Designing an antibody against a bacterial SET domain protein

The target is a SET domain-containing protein from the Terrabacteria group, possibly just one domain of it. Its binding site combines strands and loops, with aromatic and charged side chains close together. All structures and binding outcomes here come from computation, not measurement.

Target sequence: MRIIYIKDTGKYGRGIYAACDIKKGEFIEEAPLIVIPKDEWKQMRKSILSNYVFQWGEHKAIALGYGSLYNHSYTPNARYHTNVDNCTILFYAFSDIKTGDEITVNYNGDPYDNSPLWFDVID

Starting antibody variable domains: VH: EVKLEESGGGLVQPGGSMKLSCVASGFDFGKAEYNWVRQSPEKGLEWVAEIMYIGNKPVTYYAESVKGRFTISSDKSKRSVYLQMNNLRAEDTGIYFCSLLRQLLPYWGQGTLVTVSS VL: QAVVTQESALTTSPGETVTLTCRSSTGDVTQLILRNWVQEKPDHLFTGLIGGTSNRVPGVPARFSGSLIGDKAALTITGAQTDDEAIYFCALIYSSTMVFGGGTKLTVL

Structure prediction before any mutation:
């Protein structure tokens, strides 16, 4: 049984939503990455991929599974940690998430970081 | 420098009420997860309640042993977190600490003693 | 209910390396459930040491380090000093609930 699902809402494109209640600190997903070296990213940065990448040191990364489909929020209900050894991103609840809520993360990493991102933020 | 100062402890009769305060300084008040933790000889360290912010909205969590009796709250303008304790019992006796996680780093106050006794 | 288990007491000598552990009754201690390590000195003086698995609080000496070893969290003191004599607690999170271990009393002789 899946605890998350994709919903296309039109305005923001697709987003990831909770299929059940998820408590603060609970695991959501471990998403494997495709790492894009910084030199190769120069060739791609004007593409749609710019809306889906994570920072990975000096490089960028696309997360598989649902990992690159979470929308950004400066008031997120989820957060993530990088797992360098496994080349993955671990997503988990930052606060309680109710069934039907959109699951969002702050792409700066820290849920409280209000720094601008490299892509346009639609709130 | 993160600083936390608790106040409001003292002696109270069973069934009574008491309000603890914690003043926080040295960082953006809304960018931390605030906790009350108590220490007693019988139970050691026991987490009591948490308040954190999602944007400007406070979100609260409670230990099962205090649900319905204790209320954690905050006042951003006073840089303060509060613990309203009602219907106090002898087992609520302990030293109450304000603690927080900021960027996952733990910080603690000095504690305030609460004694529930006839 | 989750139980967080630590050694009740350990003894070391100045200059020695000592490792304190933190175990969960529910399974492996992972980076998701490990919240922090704190030190208690007399009289009830608590100092945060490590956030998450390994992030040292500013001002904490570099001899303190945190890690995951096997199925446990670990706090290692490399080159223990006499003023490291204290009680050390770990804290884990389970579904919105924070749970502390019973604490390890470290004696440095």
């Amino acid at each position: 049984m899946r605890i998350i699902y994709i919903k296309d809402t039109g305005k923001y494109g697709r987003g990831i939503y909770a299929a059940c209640d998820i408590k603060k600190g609970e695991f959501i997903e471990e998403a494997p990455l495709i790492v894009i070296p910084k030199d190769e990213w120069k060739q791609m940065r004007k593409s749609i991929l710019s809306n889906y990448v994570f920072q990975w040191g000096e490089h960028k990364a696309i997360a598989l599974g649902y990992g690159s489909l979470y929308n950004h929020s400066y008031t997120p209900n989820a957060r993530y940690h990088t797992n360098v050894d496994n080349c993955t991103i671990l997503f988990y609840a930052f606060s309680d998430i109710k069934t039907g809520d959109e699951i969002t993360v702050n792409y700066n990493g820290d849920p409280y970081d209000n720094s601008p991102l490299w892509f346009d933020v639609i709130d | 420098e993160v600083k936390l100062e608790e106040s409001g402890g003292g002696l109270v009769q069973p069934g009574g009420s008491m309000k603890l305060s914690c003043v926080a300084s040295g960082f953006d008040f809304g960018k931390a997860e605030y906790n009350w933790v108590r220490q007693s000889p019988e139970k050691g360290l026991e987490w009591v309640a948490e308040i954190m912010y999602i944007g400007n909205k406070p979100v609260t969590y409670y230990a099962e042993s205090v649900k319905g009796r204790f209320t954690i709250s905050s006042d951003k303008s006073k840089r303060s977190v509060y613990l309203q304790m009602n219907n106090l019992r002898a087992e609520d006796t302990g030293i109450y600490f304000c603690s927080l996680l900021r960027q996952l780093l733990p910080y603690w106050g000095q504690g305030t003693l609460v004694t529930v006794s006839s | 209910q989750a139980v967080v288990t630590q050694e009740s007491a350990l003894t070391t000598s100045p200059g020695e390396t000592v490792t304190l552990t933190c175990r969960s009754s529910t399974g492996d201690v992972t980076q998701l459930i490990l919240r922090n390590w704190v030190q208690e000195k007399p009289d009830h003086l608590f100092t945060g040491l490590i956030g998450g698995t390994s992030n040292r609080v500013p001002g904490v000496p570099a001899r303190f380090s945190g890690s995951l070893i096997g199925d446990k969290a670990a706090l290692t003191i490399t080159g223990a000093q006499t003023d490291d004599e204290a009680i050390y607690f770990c804290a884990l999170i389970y579904s919105s609930t924070m749970v502390f271990g019973g604490g390890t009393k470290l004696t440095v002789l």

Binder residues are marked HC (heavy chain) or LC (light chain), and unmarked residues belong to the target. Numbering is sequential along each chain.

The first mutant has valine in place of HC Ile54, which packs against Thr75, Phe94 and Ser95. What does this do to the interaction? Nothing notable; the predicted interaction holds. The shorter valine only grazes Thr75, Pro76 and Ser95, suggesting that snug packing here matters little. The starting design stays.

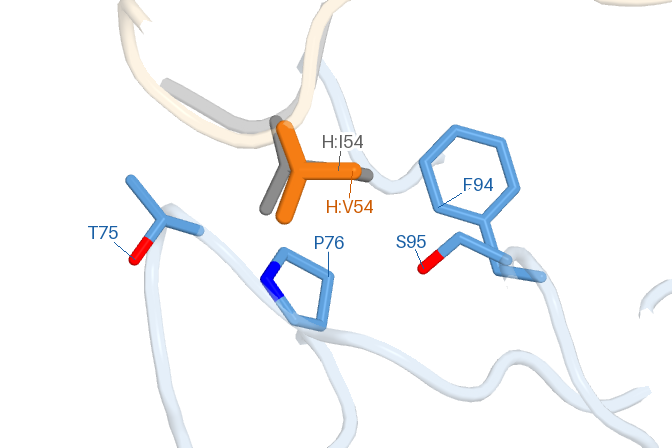
Valine in place of HC Ile54 near Thr75, Phe94 and Ser95, with the old side chain gray, the new one orange and the target blue. Here and below, any dashes link polar atoms that lie close in one sampled model; the description keeps to bonds found in a majority of the models.

Now put threonine in place of HC Ile54, serine in place of LC Leu32 and valine in place of LC Ser96. The leucine rests on Phe27 and Tyr92, while LC Ser96 hydrogen-bonds to Asp96 and the Lys24 backbone. Would this compromise the binder's hold? Yes, severely, by prediction, so the mutant is dropped. No reliable binding arrangement emerges. Losing nonpolar bulk or the serine's hydroxyl could each be responsible.

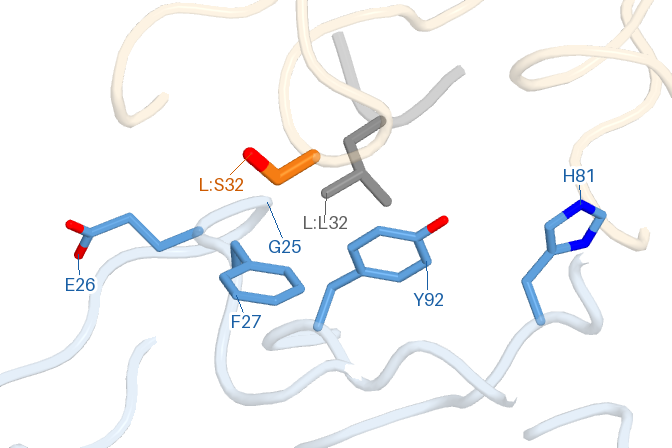
Serine in place of LC Leu32 near Phe27 and Tyr92.

Next come tryptophan in place of HC Gly30, arginine in place of HC Glu33 and phenylalanine in place of HC Leu104. The glycine grazes Tyr112, the glutamate forms a salt bridge with Lys24, and the leucine packs against Arg79. Would this mutant hurt the grip? Yes, predicted binding is far weaker, and it is discarded. Its placement is uncertain, but reversing a charge beside Lys24 is a plausible cause.

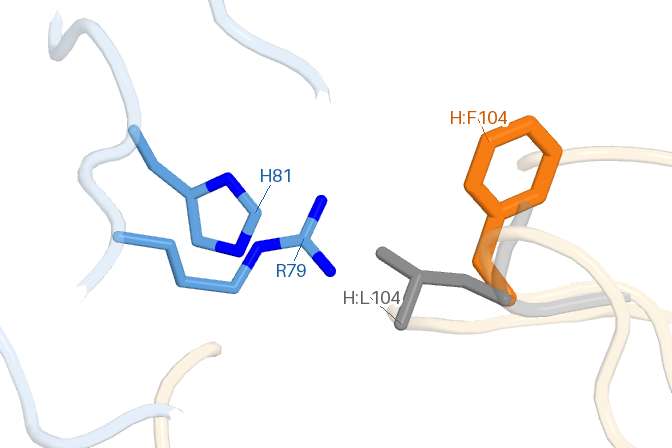
Phenylalanine in place of HC Leu104 near Arg79 and His81, laid onto the earlier design's pose.

Take isoleucine in place of HC Ala32, which brushes Tyr112, and glutamate in place of LC Ile93, which lies against Lys24. What happens to the interaction? It loosens greatly in the prediction, and neither replacement is kept. There are no dependable contacts to explain why. Glutamate might seem a natural partner for lysine, but this position may need to cover the lysine's hydrocarbon stem instead.

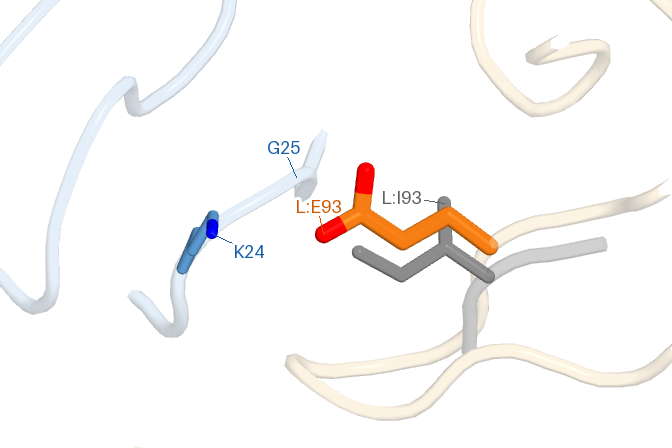
Glutamate in place of LC Ile93 near Lys24 and Gly25.

Consider serine in place of HC Gly30, tryptophan in place of HC Tyr53 and threonine in place of LC Ser96. The glycine and tyrosine both meet Tyr112, the latter through a backbone hydrogen bond, and LC Ser96 bonds to Lys24 and Asp96. Would the hold suffer? Yes, the computed hold is far poorer, and the starting design remains. No convincing complex forms. Threonine keeps a hydroxyl but, like valine, branches near the backbone and might crowd this spot, although the other replacements could be responsible.

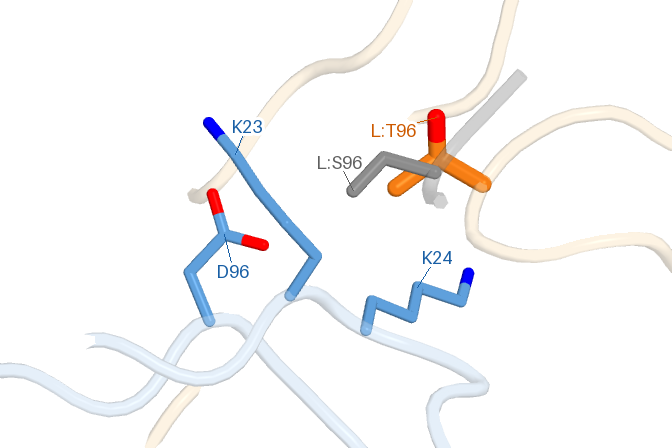
Threonine in place of LC Ser96 near Lys23, Lys24 and Asp96.

Another mutant has glutamine in place of HC Leu104, arginine in place of LC Ile93 and proline in place of LC Ser95. The original residues pack against Arg79, Lys24 and Lys23 respectively, and the serine also hydrogen-bonds to Glu26. Would this hurt the grip? Yes, it is expected to weaken binding sharply and is set aside. With no trustworthy structure, one can only suspect that arginine repels Lys24 or that proline distorts the loop.

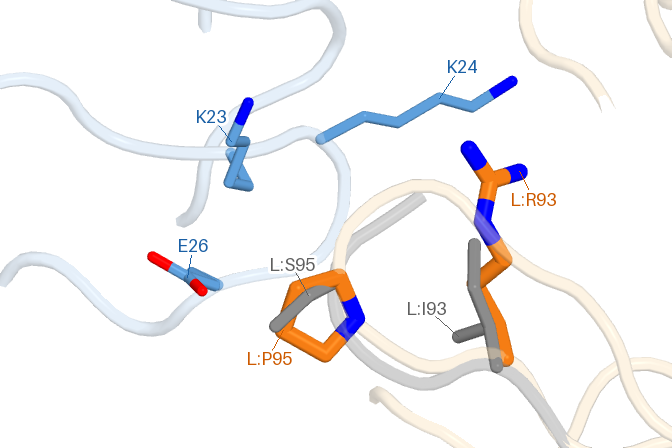
Proline in place of LC Ser95 and arginine in place of LC Ile93 near Lys23, Lys24 and Glu26, laid onto the earlier design's pose.

Now try leucine in place of HC Gly30, glutamate in place of LC Leu34 and tryptophan in place of LC Ile93. The glycine grazes Tyr112, LC Leu34 has no steady contact, and the isoleucine rests on Lys24. What does this do to the interaction? It tightens the predicted interaction, and all three replacements enter the best design so far.

LC Glu34 forms a salt bridge with Lys24, while LC Trp93 packs against that lysine and hydrogen-bonds to its backbone. HC Leu30 still only grazes Tyr112. Elsewhere, HC Glu33 gains bonds to Arg79 and Tyr112, HC Tyr53 loses its hydrogen bond, and light-chain packing shifts around Phe27 and Leu90. Meeting Lys24 with both an opposite charge and a broad ring probably helps, though no replacement is tested alone.

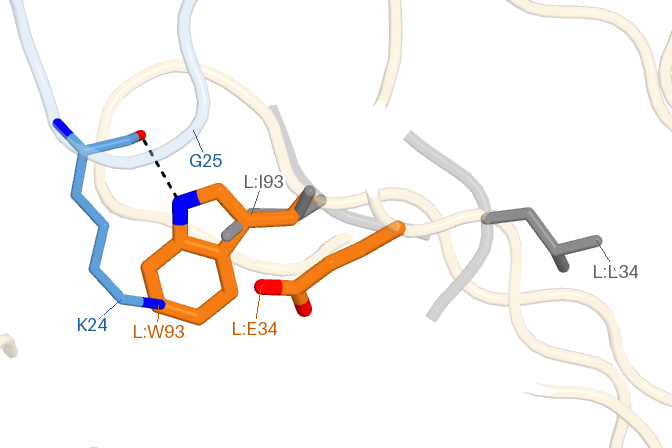
Tryptophan in place of LC Ile93 and glutamate in place of LC Leu34 near Lys24 and Gly25.

To that design, add leucine in place of HC Gly55, tyrosine in place of HC Leu104 and leucine in place of LC Ile33. The glycine brushes Thr75, HC Leu104 packs against Arg79, and the isoleucine nestles against Arg79, His81 and Tyr92. Would this compromise the hold? Yes, the modelled hold deteriorates badly, so none is retained. The binder finds no clear placement. Added bulk or altered branching may spoil the fit.

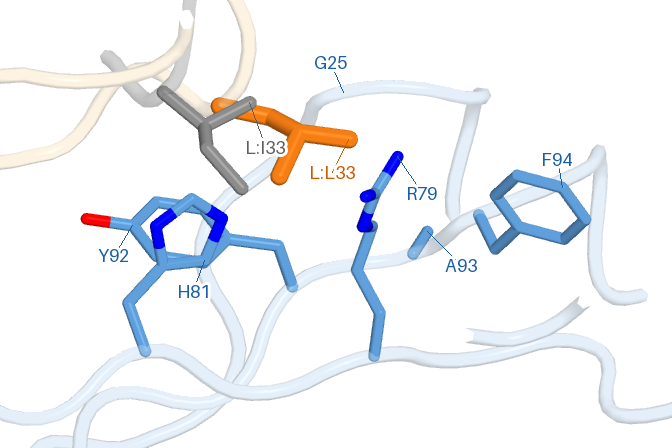
Leucine in place of LC Ile33 near Arg79, His81 and Tyr92.

Try isoleucine in place of LC Thr53, which has no steady contact, and arginine in place of LC Ser95, which touches Lys23 and hydrogen-bonds to Glu26. Would this mutant hurt the grip? No, it improves predicted binding and becomes the best design so far. The isoleucine packs against His81, and the arginine keeps the Lys23 contact while forming a salt bridge with Glu26. The added packing, the charge pairing or both may account for the gain.

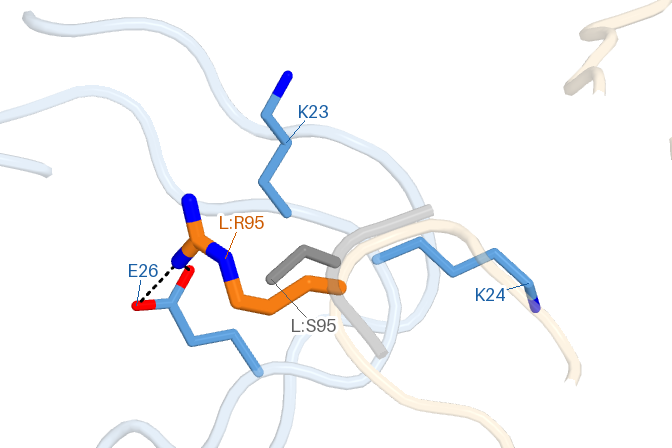
Arginine in place of LC Ser95 near Lys23, Lys24 and Glu26.

HC Met52 packs against Lys24 and Phe94. What does isoleucine in its place do to the interaction? It loosens the computed interaction, so methionine stays. Isoleucine only skims Lys24, Phe94 and Tyr112, and HC Ile54 loses its packing on Phe94 and Ser95. A new hydrogen bond from LC Glu34 to Tyr92 does not compensate. Methionine's long, flexible side chain probably reaches where a branched one cannot.

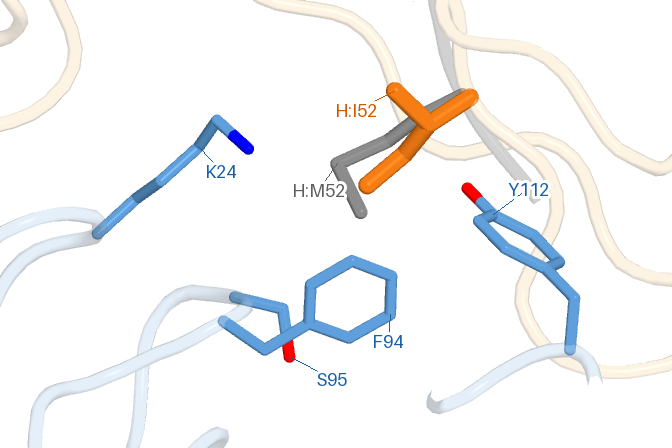
Isoleucine in place of HC Met52 near Lys24, Phe94 and Tyr112.

LC Thr30 makes only glancing contact with Leu90 and Tyr92. Would tyrosine in its place compromise the hold? Unlikely; the hold is predicted to tighten, and tyrosine joins the best design so far. It packs against Phe27, Glu30 and Leu90, and hydrogen-bonds to Glu30 and, through its backbone, to Tyr92. HC Glu33 also gains packing on Phe94. A large ring with a polar tip seems well suited to this nonpolar patch edged by an acid.

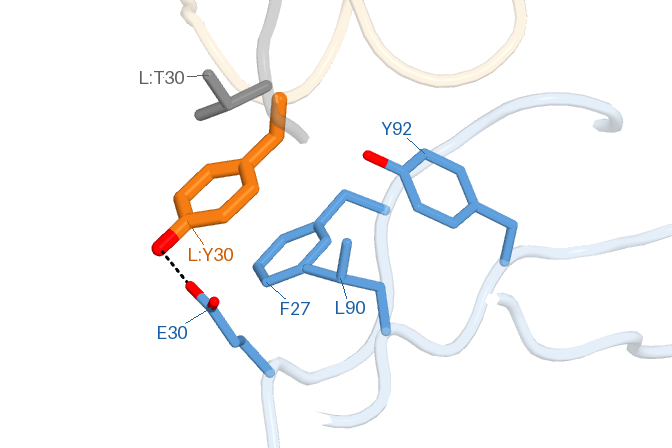
Tyrosine in place of LC Thr30 near Phe27, Glu30, Leu90 and Tyr92, with the old binder laid onto the new pose.

HC Gly55 just brushes Thr75. Would glutamate in its place hurt the grip? Yes, it weakens predicted binding, and glycine stays. Glutamate packs against Thr75, but HC Ile54 loses that contact and LC Arg95 loses its packing on Lys23. The new contact seems to displace existing ones, and the loop may need glycine's small size or flexibility.

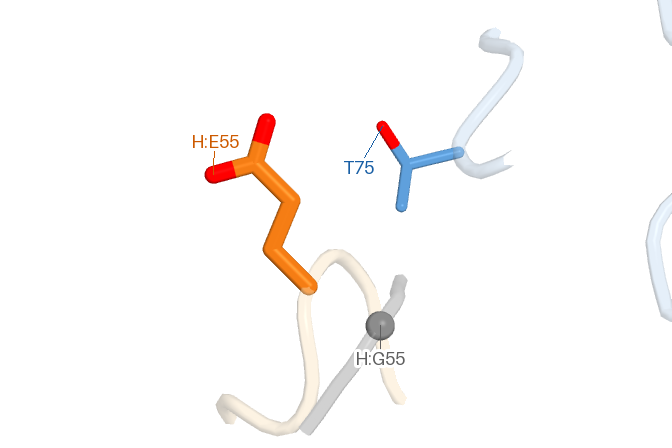
Glutamate in place of HC Gly55 near Thr75.

Consider leucine in place of HC Glu33, phenylalanine in place of HC Tyr53 and glutamate in place of LC Ile33. HC Glu33 now packs against Phe94 and Tyr112 and hydrogen-bonds to the latter, HC Tyr53 grazes Tyr112, and LC Ile33 sits against His81, Leu90 and Tyr92. What becomes of the interaction? It is predicted to loosen drastically, and the mutant is dropped. No firm structure results, but losing a hydrogen bond and pushing a charge into a largely nonpolar patch are both plausible costs.

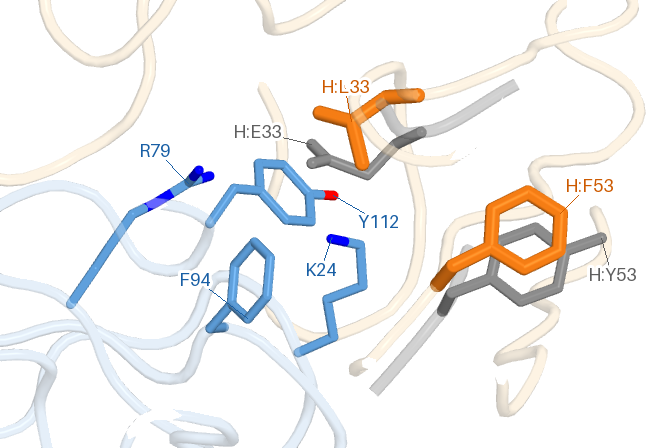
Leucine in place of HC Glu33 and phenylalanine in place of HC Tyr53 near Phe94 and Tyr112, laid onto the earlier design's pose.

Now put aspartate in place of HC Leu30, glutamate in place of HC Lys31 and alanine in place of LC Ile33. The leucine brushes Tyr112, the lysine packs against it and bonds to its backbone, and the isoleucine covers His81, Leu90 and Tyr92. Would the hold be compromised? Yes, heavily in the model, so nothing is carried forward. The binder's position is unresolved. The new acids might be repelled by Asp110, near Tyr112, and alanine might leave a gap.

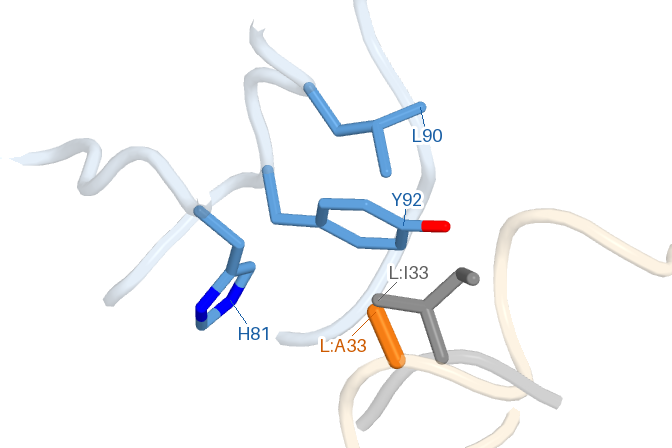
Alanine in place of LC Ile33 near His81, Leu90 and Tyr92, laid onto the earlier design's pose.

Take tryptophan in place of HC Glu33, which contacts Phe94 and Tyr112, and aspartate in place of LC Trp93, which covers Lys24. Would this mutant hurt the grip? Yes, expected binding falls steeply, and both are rejected. No credible complex is available to separate their effects. The new ring may be too bulky, and aspartate would offer Lys24 little packing surface.

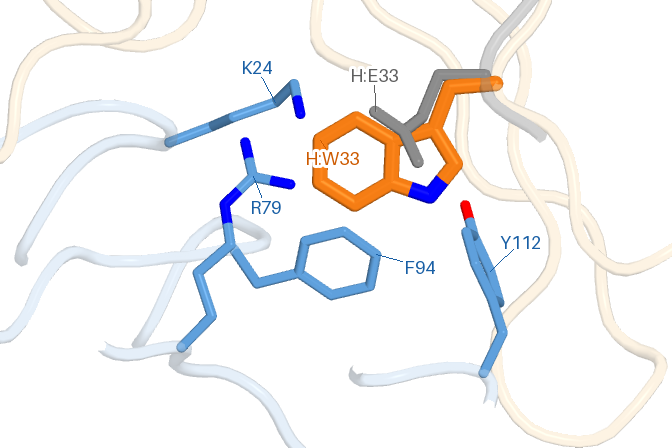
Tryptophan in place of HC Glu33 near Lys24, Phe94 and Tyr112, laid onto the earlier design's pose.

The best design overall carries HC Leu30 with LC Tyr30, Glu34, Ile53, Trp93 and Arg95. It is predicted to bind far better than the start, with a confidently modelled interface.

Final sequence: VH: EVKLEESGGGLVQPGGSMKLSCVASGFDFLKAEYNWVRQSPEKGLEWVAEIMYIGNKPVTYYAESVKGRFTISSDKSKRSVYLQMNNLRAEDTGIYFCSLLRQLLPYWGQGTLVTVSS VL: QAVVTQESALTTSPGETVTLTCRSSTGDVYQLIERNWVQEKPDHLFTGLIGGISNRVPGVPARFSGSLIGDKAALTITGAQTDDEAIYFCALWYRSTMVFGGGTKLTVL

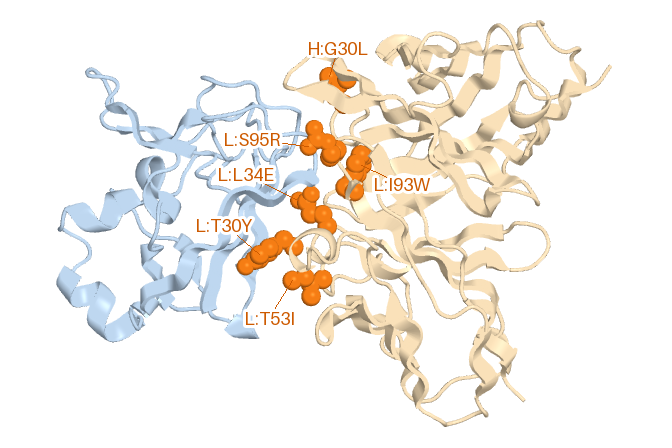
The final complex, with the target pale blue, the binder pale orange and side chains that differ from the start as orange spheres.

What does this target want from a binder? The predictions favor surrounding Lys24 with an acid at HC position 50, packing from HC Met52, HC Tyr61 and LC Trp93, and backbone hydrogen bonds from LC Ser96. Beside it, LC Arg95 pairs with Glu26. Along the strands, they favor tyrosine at LC position 30, the clearest individual gain, and nonpolar side chains at LC 33 and HC 104. LC Glu34 ends up pairing with Arg79 and bonding to His81 rather than Lys24. HC Lys31 and HC Glu33 hydrogen-bond to Tyr112, while HC Arg102 pairs with Asp110.

HC position 54 tolerates valine, but the predictions advise against isoleucine at HC 52 and glutamate at HC 55. Less certainly, since these come only in combinations, they disfavor charges at LC 93, branched side chains at LC 96, and replacing HC Glu33, HC Leu104 or LC Ile33.